Substitutions in an antibody Fv against a pentapeptide repeat-containing protein

The target was a pentapeptide repeat-containing protein from Streptomyces filipinensis.

Target sequence: MRIGGVLALEQVVQDAPEQATHAAQVLGHFVRDRAPPRPGYAPDGEPTPTDTSLPTIPEADVQVALTSLTRPKSRAHVDQSEMLSFATLYLAGARLFGADLTRADLSWANLTDVPGLTPEQVRSARINAETVLPPNIRTAVGLSTT

Starting Fv, numbered sequentially along each chain (H: marks heavy-chain residues and L: light-chain residues, while target residues have no prefix): VH: DVQLQESGPSLVKPSQTLSLTCSVTGDSIDSGYWSWIRKFPGNRLEYMGYVAYGDDKLYNPSLKSRISITRDTSKNQYYLDLNSVTTEDTATYYCANEYLDYWGQGTLVTVSA VL: DIVLTQSPATLSVTPGNSVSLSCRASQSLWLYLHWYQQKSHESPRLLIKYRNKKASGIPSRFRGRGRGTRFRLSINSVETEDFGMYFCQQDKLFLVTFGGGTKLEIK

Structure prediction before any mutation:
Amino acid sequence: MRIGGVLALEQVVQDAPEQATHAAQVLGHFVRDRAPPRPGYAPDGEPTPTDTSLPTIPEADVQVALTSLTRPKSRAHVDQSEMLSFATLYLAGARLFGADLTRADLSWANLTDVPGLTPEQVRSARINAETVLPPNIRTAVGLSTT
Amino acid sequence: DVQLQESGPSLVKPSQTLSLTCSVTGDSIDSGYWSWIRKFPGNRLEYMGYVAYGDDKLYNPSLKSRISITRDTSKNQYYLDLNSVTTEDTATYYCANEYLDYWGQGTLVTVSA
Amino acid sequence: DIVLTQSPATLSVTPGNSVSLSCRASQSLWLYLHWYQQKSHESPRLLIKYRNKKASGIPSRFRGRGRGTRFRLSINSVETEDFGMYFCQQDKLFLVTFGGGTKLEIK
């Protein structure tokens, strides 16, 4: 992470709660711009990263943004109609302990090796058959293993 | 594959409550988002709202004083209640999963005296 | 609310020809634009999800594209089974909205 460059949603909630939705939108764009796309899921005609460019854990600035976006107390101030979009992103190894994934879109996202991910977190989110989850979590939420 | 089936009355009188049931097989409604959509005469589609995990709900603001979407996970069913209906609520009502890729067959509800 | 404007309202085509349907959004959607087909007496059928990904079982003659606020559905070499209504739909917000539809009919 670039030190001092990532806006903390919890600080916005404390200082100007009416701006929480906008701050969450800015942080969400930051994550989408900086996290790698899952291989094969680039926009029309754009290249995808190779396996050799994919991190085993998110870059520090991405991780700080993920943590800030998903903090339960902060999310209570974001407009309920706003979706937290992580669709098609490669987020292997992300730390999501205690994260509120309600109204998050994980369609086609890769969450390989996310430590401590719970079935309850995933049930609260949007997933599809292409979402990559730790095997025990995939089984617990009823997605096919075949 | 997920299957959804709407059931309920096809005729409702003005000022009454329209109540529909969606029965779901092939997936558990405990997780994900479960939606109601309606199609008016003239082919206009309107998203009505959802119910989700932990009874999280979202209602279309144009309906929020009249609409209730609830669920019974033990029956794998979810429900639409629309209060104080008028003839303008005549539509085909659909239930659908969160990606709107599995829809029920639809049920026409006519509101008339 | 995010408003979706579809054009044209009706499109007449001879089978075998190609067509392109337009959907314009009141704000940028990125990939959160989807396309549906609805034939008479049927439920809507998802054709294209997330701007350009074909849904399961959808023929290759259907293609979605777009960027920002402007999206198109192309149907190469229209077949007789393709006639019906086409809707765009956004879920950038959880308050889903649909376009007004384009009727594809035989010329």
């Amino acid at each position: 992470m670039r030190i001092g460059g990532v806006l903390a949603l919890e600080q916005v909630v404390q200082d100007a709660p009416e701006q929480a939705t906008h701050a969450a939108q800015v942080l969400g764009h930051f994550v989408r711009d900086r996290a790698p796309p899952r291989p094969g899921y680039a926009p029309d005609g754009e290249p995808t990263p190779t396996d050799t460019s994919l991190p085993t854990i998110p870059e520090a600035d991405v991780q700080v943004a993920l943590t800030s976006l998903t903090r339960p107390k902060s999310r209570a101030h974001v407009d309920q109609s706003e979706m937290l979009s992580f669709a098609t992103l490669y987020l292997a190894g992300a730390r999501l302990f205690g994260a509120d994934l309600t109204r998050a879109d994980l369609s086609w996202a890769n969450l390989t090796d996310v430590p401590g991910l719970t079935p309850e977190q995933v049930r609260s989110a949007r997933i599809n058959a292409e979402t990559v989850l730790p095997p025990n979590i995939r089984t617990a939420v009823g997605l096919s293993t075949t | 594959d997920v299957q959804l089936q709407e059931s309920g009355p096809s005729l409702v009188k003005p000022s009454q409550t329209l109540s529909l049931t969606c029965s779901v097989t092939g997936d558990s409604i405990d997780s994900g988002y479960w939606s109601w959509i309606r199609k008016f005469p003239g082919n206009r589609l309107e998203y009505m709202g959802y119910v989700a995990y932990g009874d999280d709900k979202l209602y279309n603001p144009s309906l929020k004083s009249r609409i209730s979407i609830t669920r019974d996970t033990s029956k794998n069913q979810y429900y639409l209640d629309l209060n104080s209906v008028t003839t303008e609520d005549t539509a085909t009502y659909y239930c659908a999963n969160e990606y709107l890729d599995y829809w029920g067959q639809g049920t026409l509800v006519t509101v008339s005296a | 609310d995010i408003v979706l404007t579809q054009s044209p309202a009706t499109l007449s085509v001879t089978p075998g020809n190609s067509v392109s349907l337009s959907c314009r959004a009141s704000q940028s959607l990125w990939l959160y634009l989807h396309w549906y087909q609805q034939k008479s007496h049927e439920s809507p059928r998802l054709l294209i999800k997330y701007r350009n990904k074909k849904a399961s079982g959808i023929p290759s003659r259907f293609r979605g594209r777009g960027r920002g606020t402007r999206f198109r559905l192309s149907i190469n070499s229209v077949e007789t089974e393709d006639f019906g209504m086409y809707f765009c739909q956004q879920d950038k917000l959880f308050l889903v909205t649909f376009g007004g539809g384009t009727k594809l009919e035989i010329k």

Every structure and effect on binding described here came from computation, and none from experiment.

The first mutant was H:Y33F, in CDR-H1. H:Tyr33 lay against Arg103 and hydrogen-bonded to the backbone of Arg103 and Ser124. When phenylalanine was put there, predicted affinity fell. The complex could not be modelled reliably, so the missing hydroxyl was only a tentative explanation. The starting Fv remained the working design.

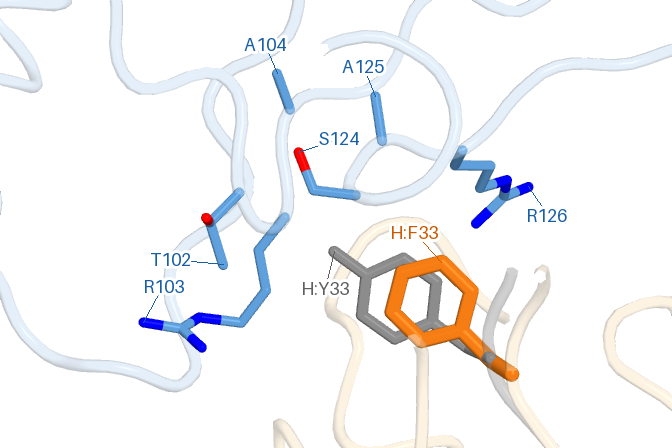
H:Y33F near Arg103 and Ser124, with the old side chain in gray, the new one in orange and target residues in blue. In every panel, a dashed line is a polar contact in that particular model; the text follows the consensus of the predictions, so the two can differ.

H:Y53W enlarged a CDR-H2 tyrosine that rested on Glu120, Arg123 and Ser124. In this variant, the predicted interaction was weakened, and the substitution was dropped. No dependable binding arrangement emerged, leaving it uncertain whether the larger ring crowded this helical patch.

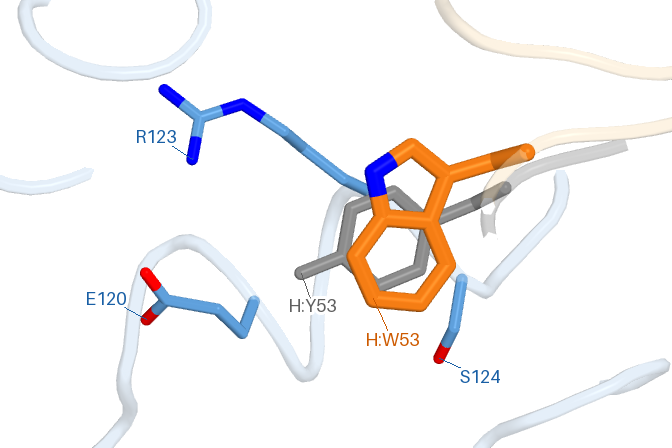
H:Y53W beside Glu120, Arg123 and Ser124.

Next came H:Y99M, in CDR-H3, where the tyrosine touched Arg126, Ile127 and Asn128 and hydrogen-bonded to the backbone of the last two. It made little difference to predicted binding and was not kept. Methionine retained only the Arg126 contact, suggesting that the tyrosine's hydrogen bonds added little overall.

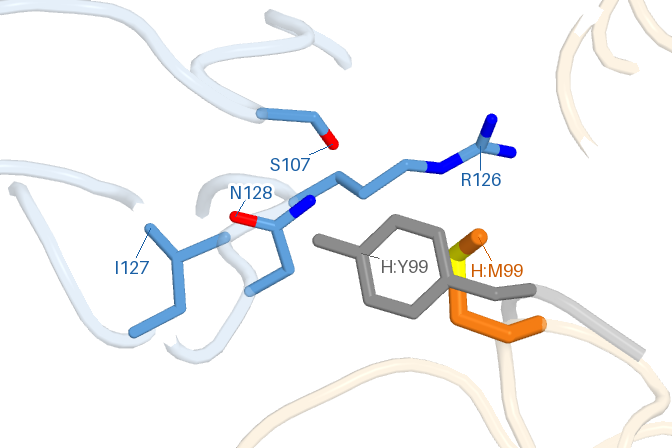
H:Y99M with Arg126, Ile127 and Asn128.

L:K53R replaced a CDR-L2 lysine lying against Tyr41 and Trp108. With arginine in the binder, predicted affinity rose, and this became the working design. The arginine touched only Trp108, and H:Tyr99 stopped packing against Asn128. A flat guanidinium group can suit an aromatic neighbour, but the contacts did not explain the gain.

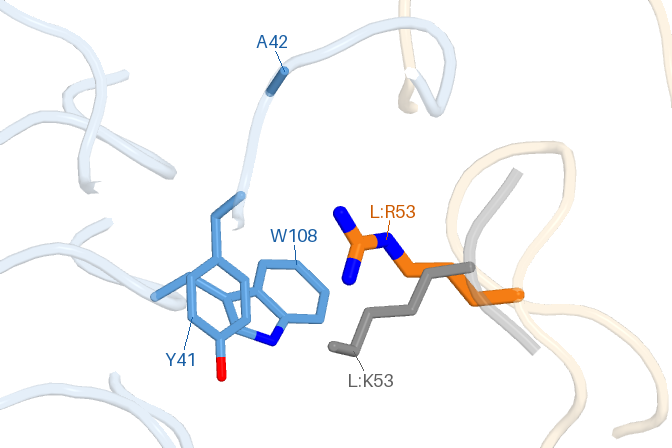
L:K53R next to Tyr41 and Trp108.

H:Y99H/L:L93K changed both third CDRs. H:Tyr99 contacted Arg126 and Ile127, bonding to the latter's backbone, while L:Leu93 leaned on Glu82. The modelled interaction was strengthened in this variant, and both substitutions were carried forward. Histidine kept the backbone bond and touched Asn128, and lysine formed a salt bridge with Glu82. L:Tyr32 traded its Ser85 hydrogen bond for one to the Ala87 backbone, among other nearby adjustments. Pairing a positive charge with Glu82 plausibly helped, though neither substitution was tested alone.

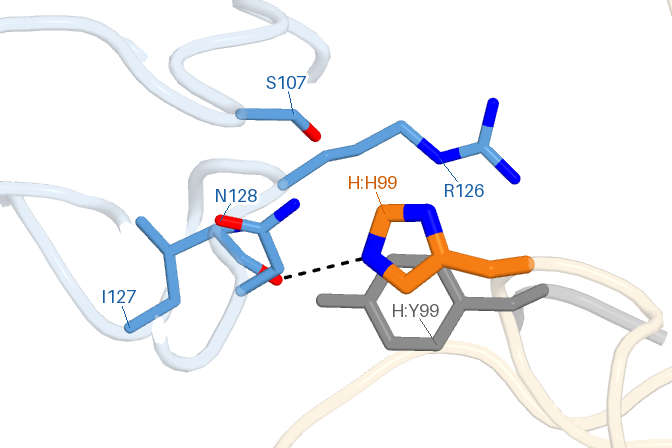
H:Y99H with Arg126, Ile127 and Asn128.

H:S31V/H:Y33I placed two branched hydrophobic residues in CDR-H1. H:Ser31 only grazed Arg123, whereas H:Tyr33 touched Arg126 and bonded to the Arg103 and Ser124 backbone. The pair was predicted to hurt binding and was discarded. Valine settled against Arg123, but isoleucine found no lasting contact. Loss of the ring's reach was a likely cause, although the two effects could not be separated.

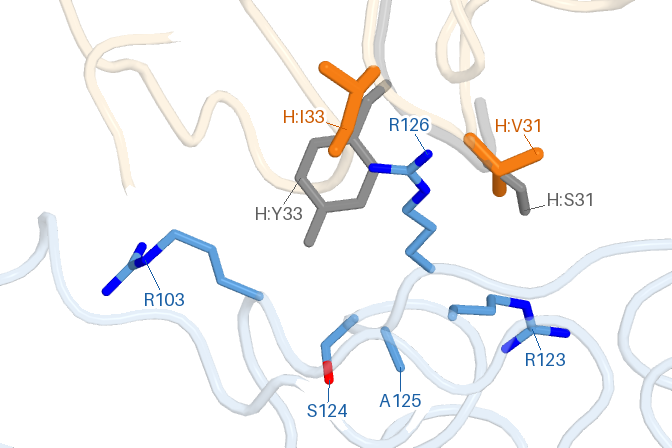
H:S31V/H:Y33I near Arg103, Arg123, Ser124 and Arg126.

H:D56E lengthened a CDR-H2 aspartate that formed a salt bridge with Arg103. When glutamate went in, predicted affinity held, and the working design stayed as it was. The bridge survived with some added packing on Arg103, so either acidic side chain appeared to serve.

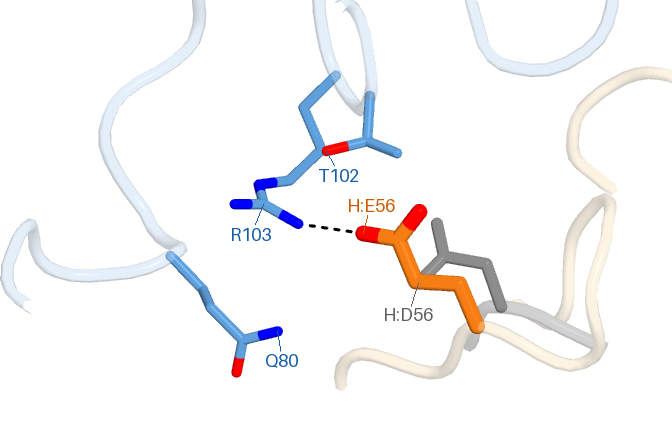
H:D56E beside Gln80 and Arg103.

L:D91Y/L:K93G altered two CDR-L3 residues, the aspartate paired with Arg126 and the lysine paired with Glu82. In this variant, the computed interaction was weakened, and neither change was retained. Tyrosine lay against Arg126, while glycine merely brushed Ser81 and Met83. Extra packing elsewhere apparently could not replace two salt bridges, whose separate contributions remained unknown.

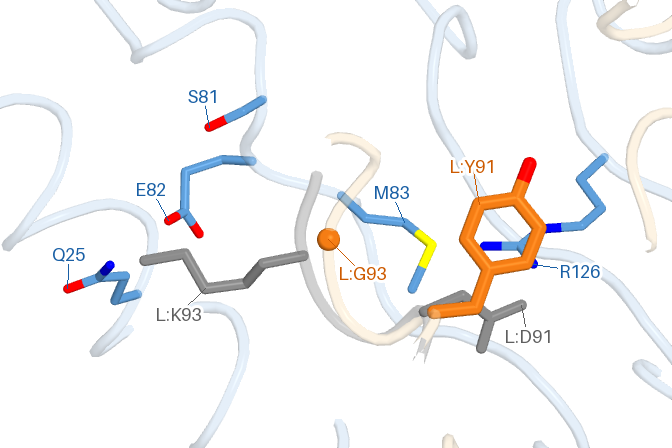
L:D91Y/L:K93G with Ser81, Glu82, Met83 and Arg126.

H:Y33F was then tried on the current working design, where the tyrosine still made both backbone bonds and rested on Arg126. This time it left predicted binding about the same, and it was not adopted. Phenylalanine packed against Arg103 and Arg126. The ring seemed sufficient here, unlike in the starting Fv, so the hydroxyl's value may have depended on the surrounding interface.

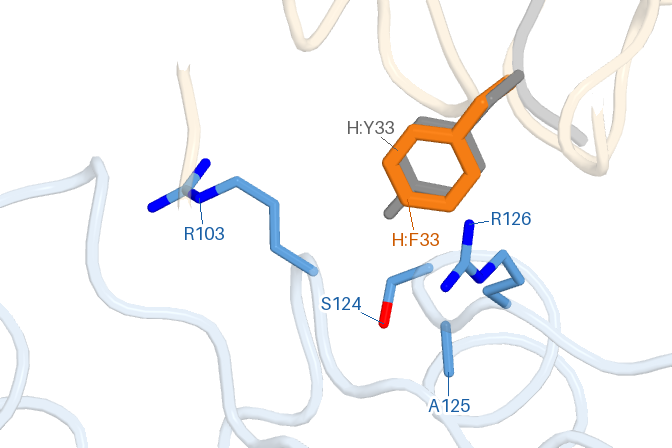
H:Y33F with Arg103, Ser124 and Arg126.

L:F94V shrank a CDR-L3 phenylalanine that touched Ser81 and shared a backbone-to-backbone hydrogen bond with it. With valine in place, predicted affinity fell, so phenylalanine stayed. Valine preserved the bond and also touched Met83 and Arg103. Those contacts did not account for the decline, though a small side chain may have filled the space less well.

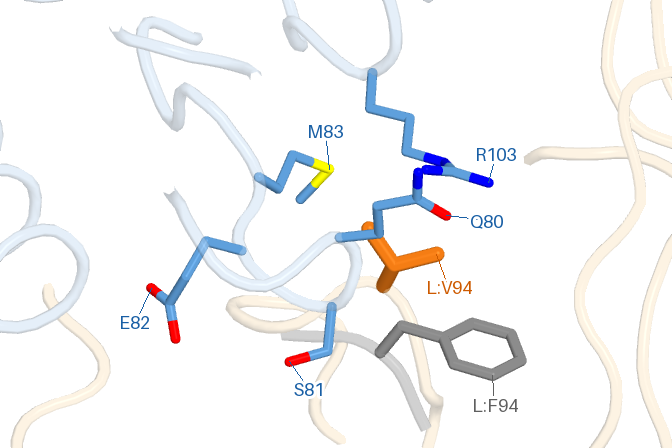
L:F94V near Ser81, Met83 and Arg103.

L:Y32F removed the hydroxyl from a CDR-L1 tyrosine that packed against Ser85 and Asp105 and hydrogen-bonded to Asp105 and the Ala87 backbone. The predicted interaction was greatly weakened in this variant, which was set aside. Phenylalanine kept only the Ser85 contact, and the Fv shifted on the target. The hydroxyl's bonds had probably helped fix its position.

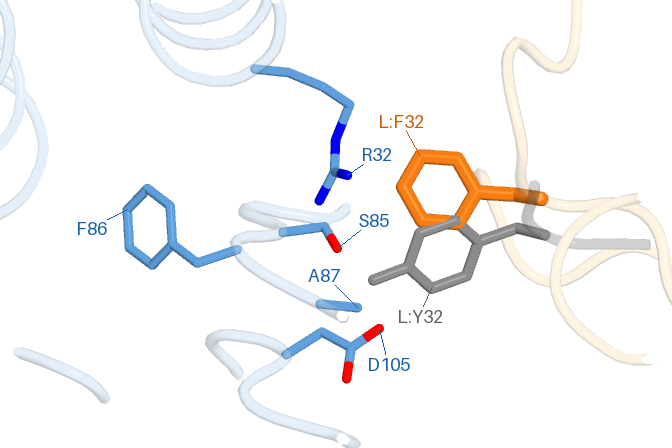
L:Y32F with Ser85, Ala87 and Asp105.

L:W30E put an acid in place of a CDR-L1 tryptophan that lay against Arg32 and Leu89. It hurt modelled binding and went no further. Glutamate touched His29 and Arg32 without forming a salt bridge, and both the Leu89 contact and the bond from L:Tyr32 to Ala87 disappeared. A broad ring seemed to suit this spot better than a negative charge.

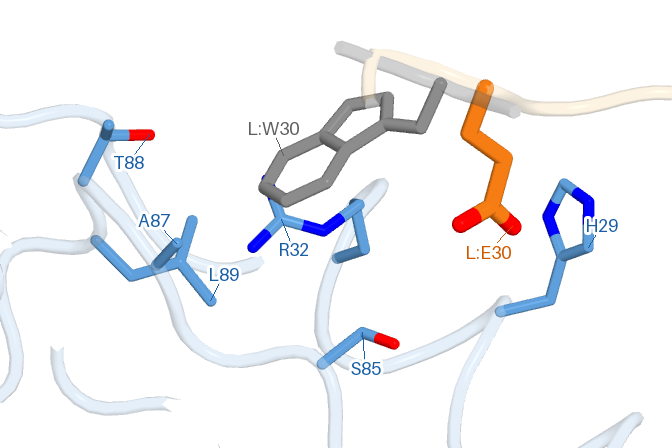
L:W30E beside His29, Arg32 and Leu89.

L:F94W enlarged the phenylalanine that packed against Ser81 and bonded to its backbone. When tryptophan was introduced, predicted affinity rose, giving a new working design. The indole reached Met83, Arg103 and Arg126 and hydrogen-bonded to the Arg103 backbone, while the Ser81 contacts persisted. H:Asp56 and the H:Lys57 backbone gained bonds to Gln80, although H:His99 lost its bond to Ile127. Taken with the valine result, this suggested room for a large ring bearing a hydrogen-bond donor.

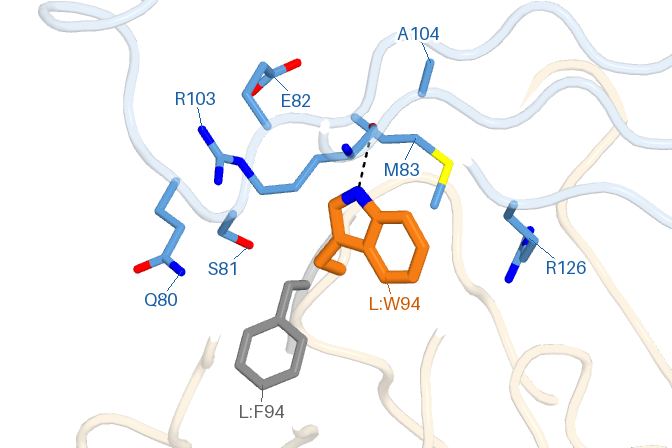
L:F94W among Ser81, Met83, Arg103 and Arg126.

H:L58T replaced a CDR-H2 leucine resting on Gln80 and Ser81. In this variant, the predicted interaction was sharply weakened, and leucine was retained. Threonine scarcely reached Gln80, and the bonds from H:Asp56 and H:Lys57 to that residue were lost. Leucine's longer nonpolar side chain probably steadied the two loops against each other.

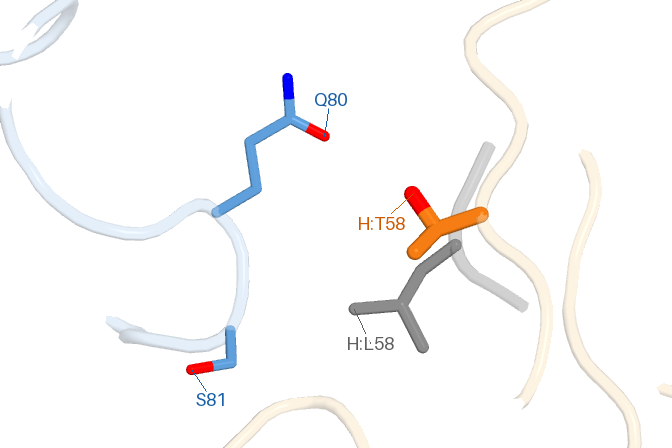
H:L58T next to Gln80 and Ser81.

L:Y32S substituted a small polar residue for the tyrosine that touched Met83, Ser85 and Asp105 and bonded to Ala87 and Asp105. It was predicted to hurt binding badly and was not carried forward. Serine made no persistent contact, and L:Trp30 lost Leu89. Alongside the phenylalanine result, this implied that the site needed both a hydroxyl and a ring to hold it within reach.

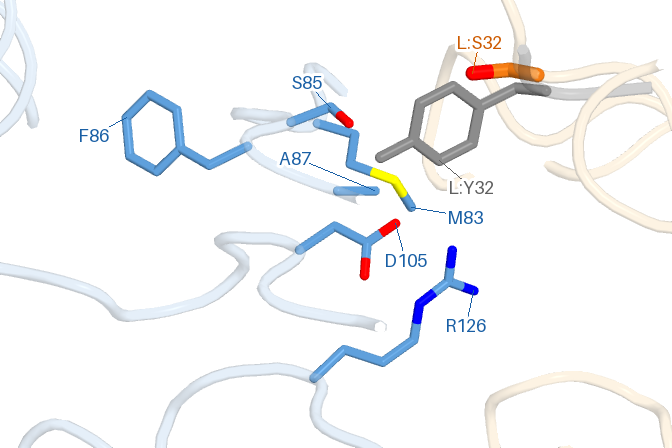
L:Y32S with Met83, Ser85, Ala87 and Asp105.

H:E98Y/L:L31T changed a CDR-H3 glutamate, which lay against Arg126 and bonded to it through its own backbone, and a CDR-L1 leucine touching Thr88. With both in the binder, predicted affinity fell steeply, and the working design was unchanged. Tyrosine contacted Met83 and Arg126, while threonine only skimmed His29 and Arg32. The Fv shifted, gaining contacts near the target's C-terminus and losing the CDR-H2 bonds to Gln80. Replacing an acid beside Arg126 with a bulky ring may have contributed, but neither substitution could be singled out.

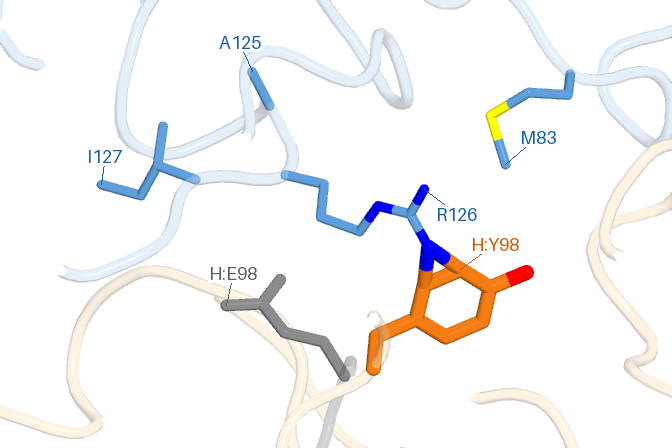
H:E98Y near Met83 and Arg126.

The best design overall combined H:Y99H/L:K53R/L:L93K/L:F94W. Its interface was modelled with confidence, and it was predicted to bind far better than the starting Fv.

Final sequence: VH: DVQLQESGPSLVKPSQTLSLTCSVTGDSIDSGYWSWIRKFPGNRLEYMGYVAYGDDKLYNPSLKSRISITRDTSKNQYYLDLNSVTTEDTATYYCANEHLDYWGQGTLVTVSA VL: DIVLTQSPATLSVTPGNSVSLSCRASQSLWLYLHWYQQKSHESPRLLIKYRNRKASGIPSRFRGRGRGTRFRLSINSVETEDFGMYFCQQDKKWLVTFGGGTKLEIK

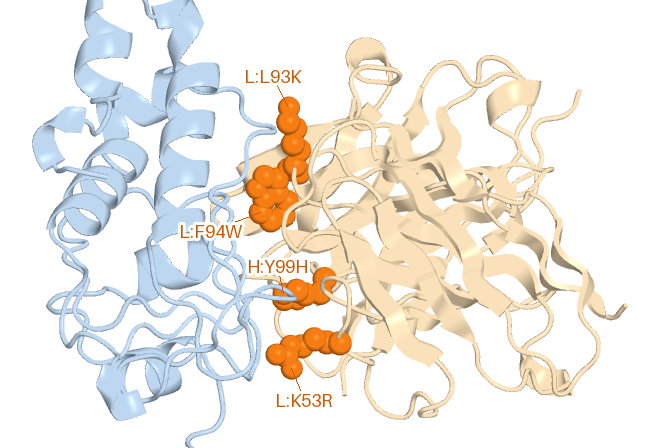
The final complex, with the target in pale blue, the binder in pale orange and side chains that differ from the start as orange spheres.

The predictions favored an interface built on the target's Gln80 to Ala87 loop and on Arg103, Asp105 and Arg126. The clearest preferences were for tyrosine at L:32, bonding to Ala87 and Asp105, leucine at H:58 against Gln80 and Ser81, and tryptophan at L:94, reaching both arginines. They also favored tryptophan at L:30, arginine at L:53, an aromatic ring at H:33 (most safely tyrosine) and, less certainly, tyrosine at H:53. Opposite charges appeared useful, with either acid at H:56 for Arg103 and, judging from paired substitutions, aspartate at L:91 for Arg126 and lysine at L:93 for Glu82. H:99 seemed more tolerant. The changes to avoid were removing the L:32 hydroxyl, shrinking L:30, L:32, L:94 or H:58, giving up both CDR-L3 salt bridges, and combining H:E98Y with L:L31T.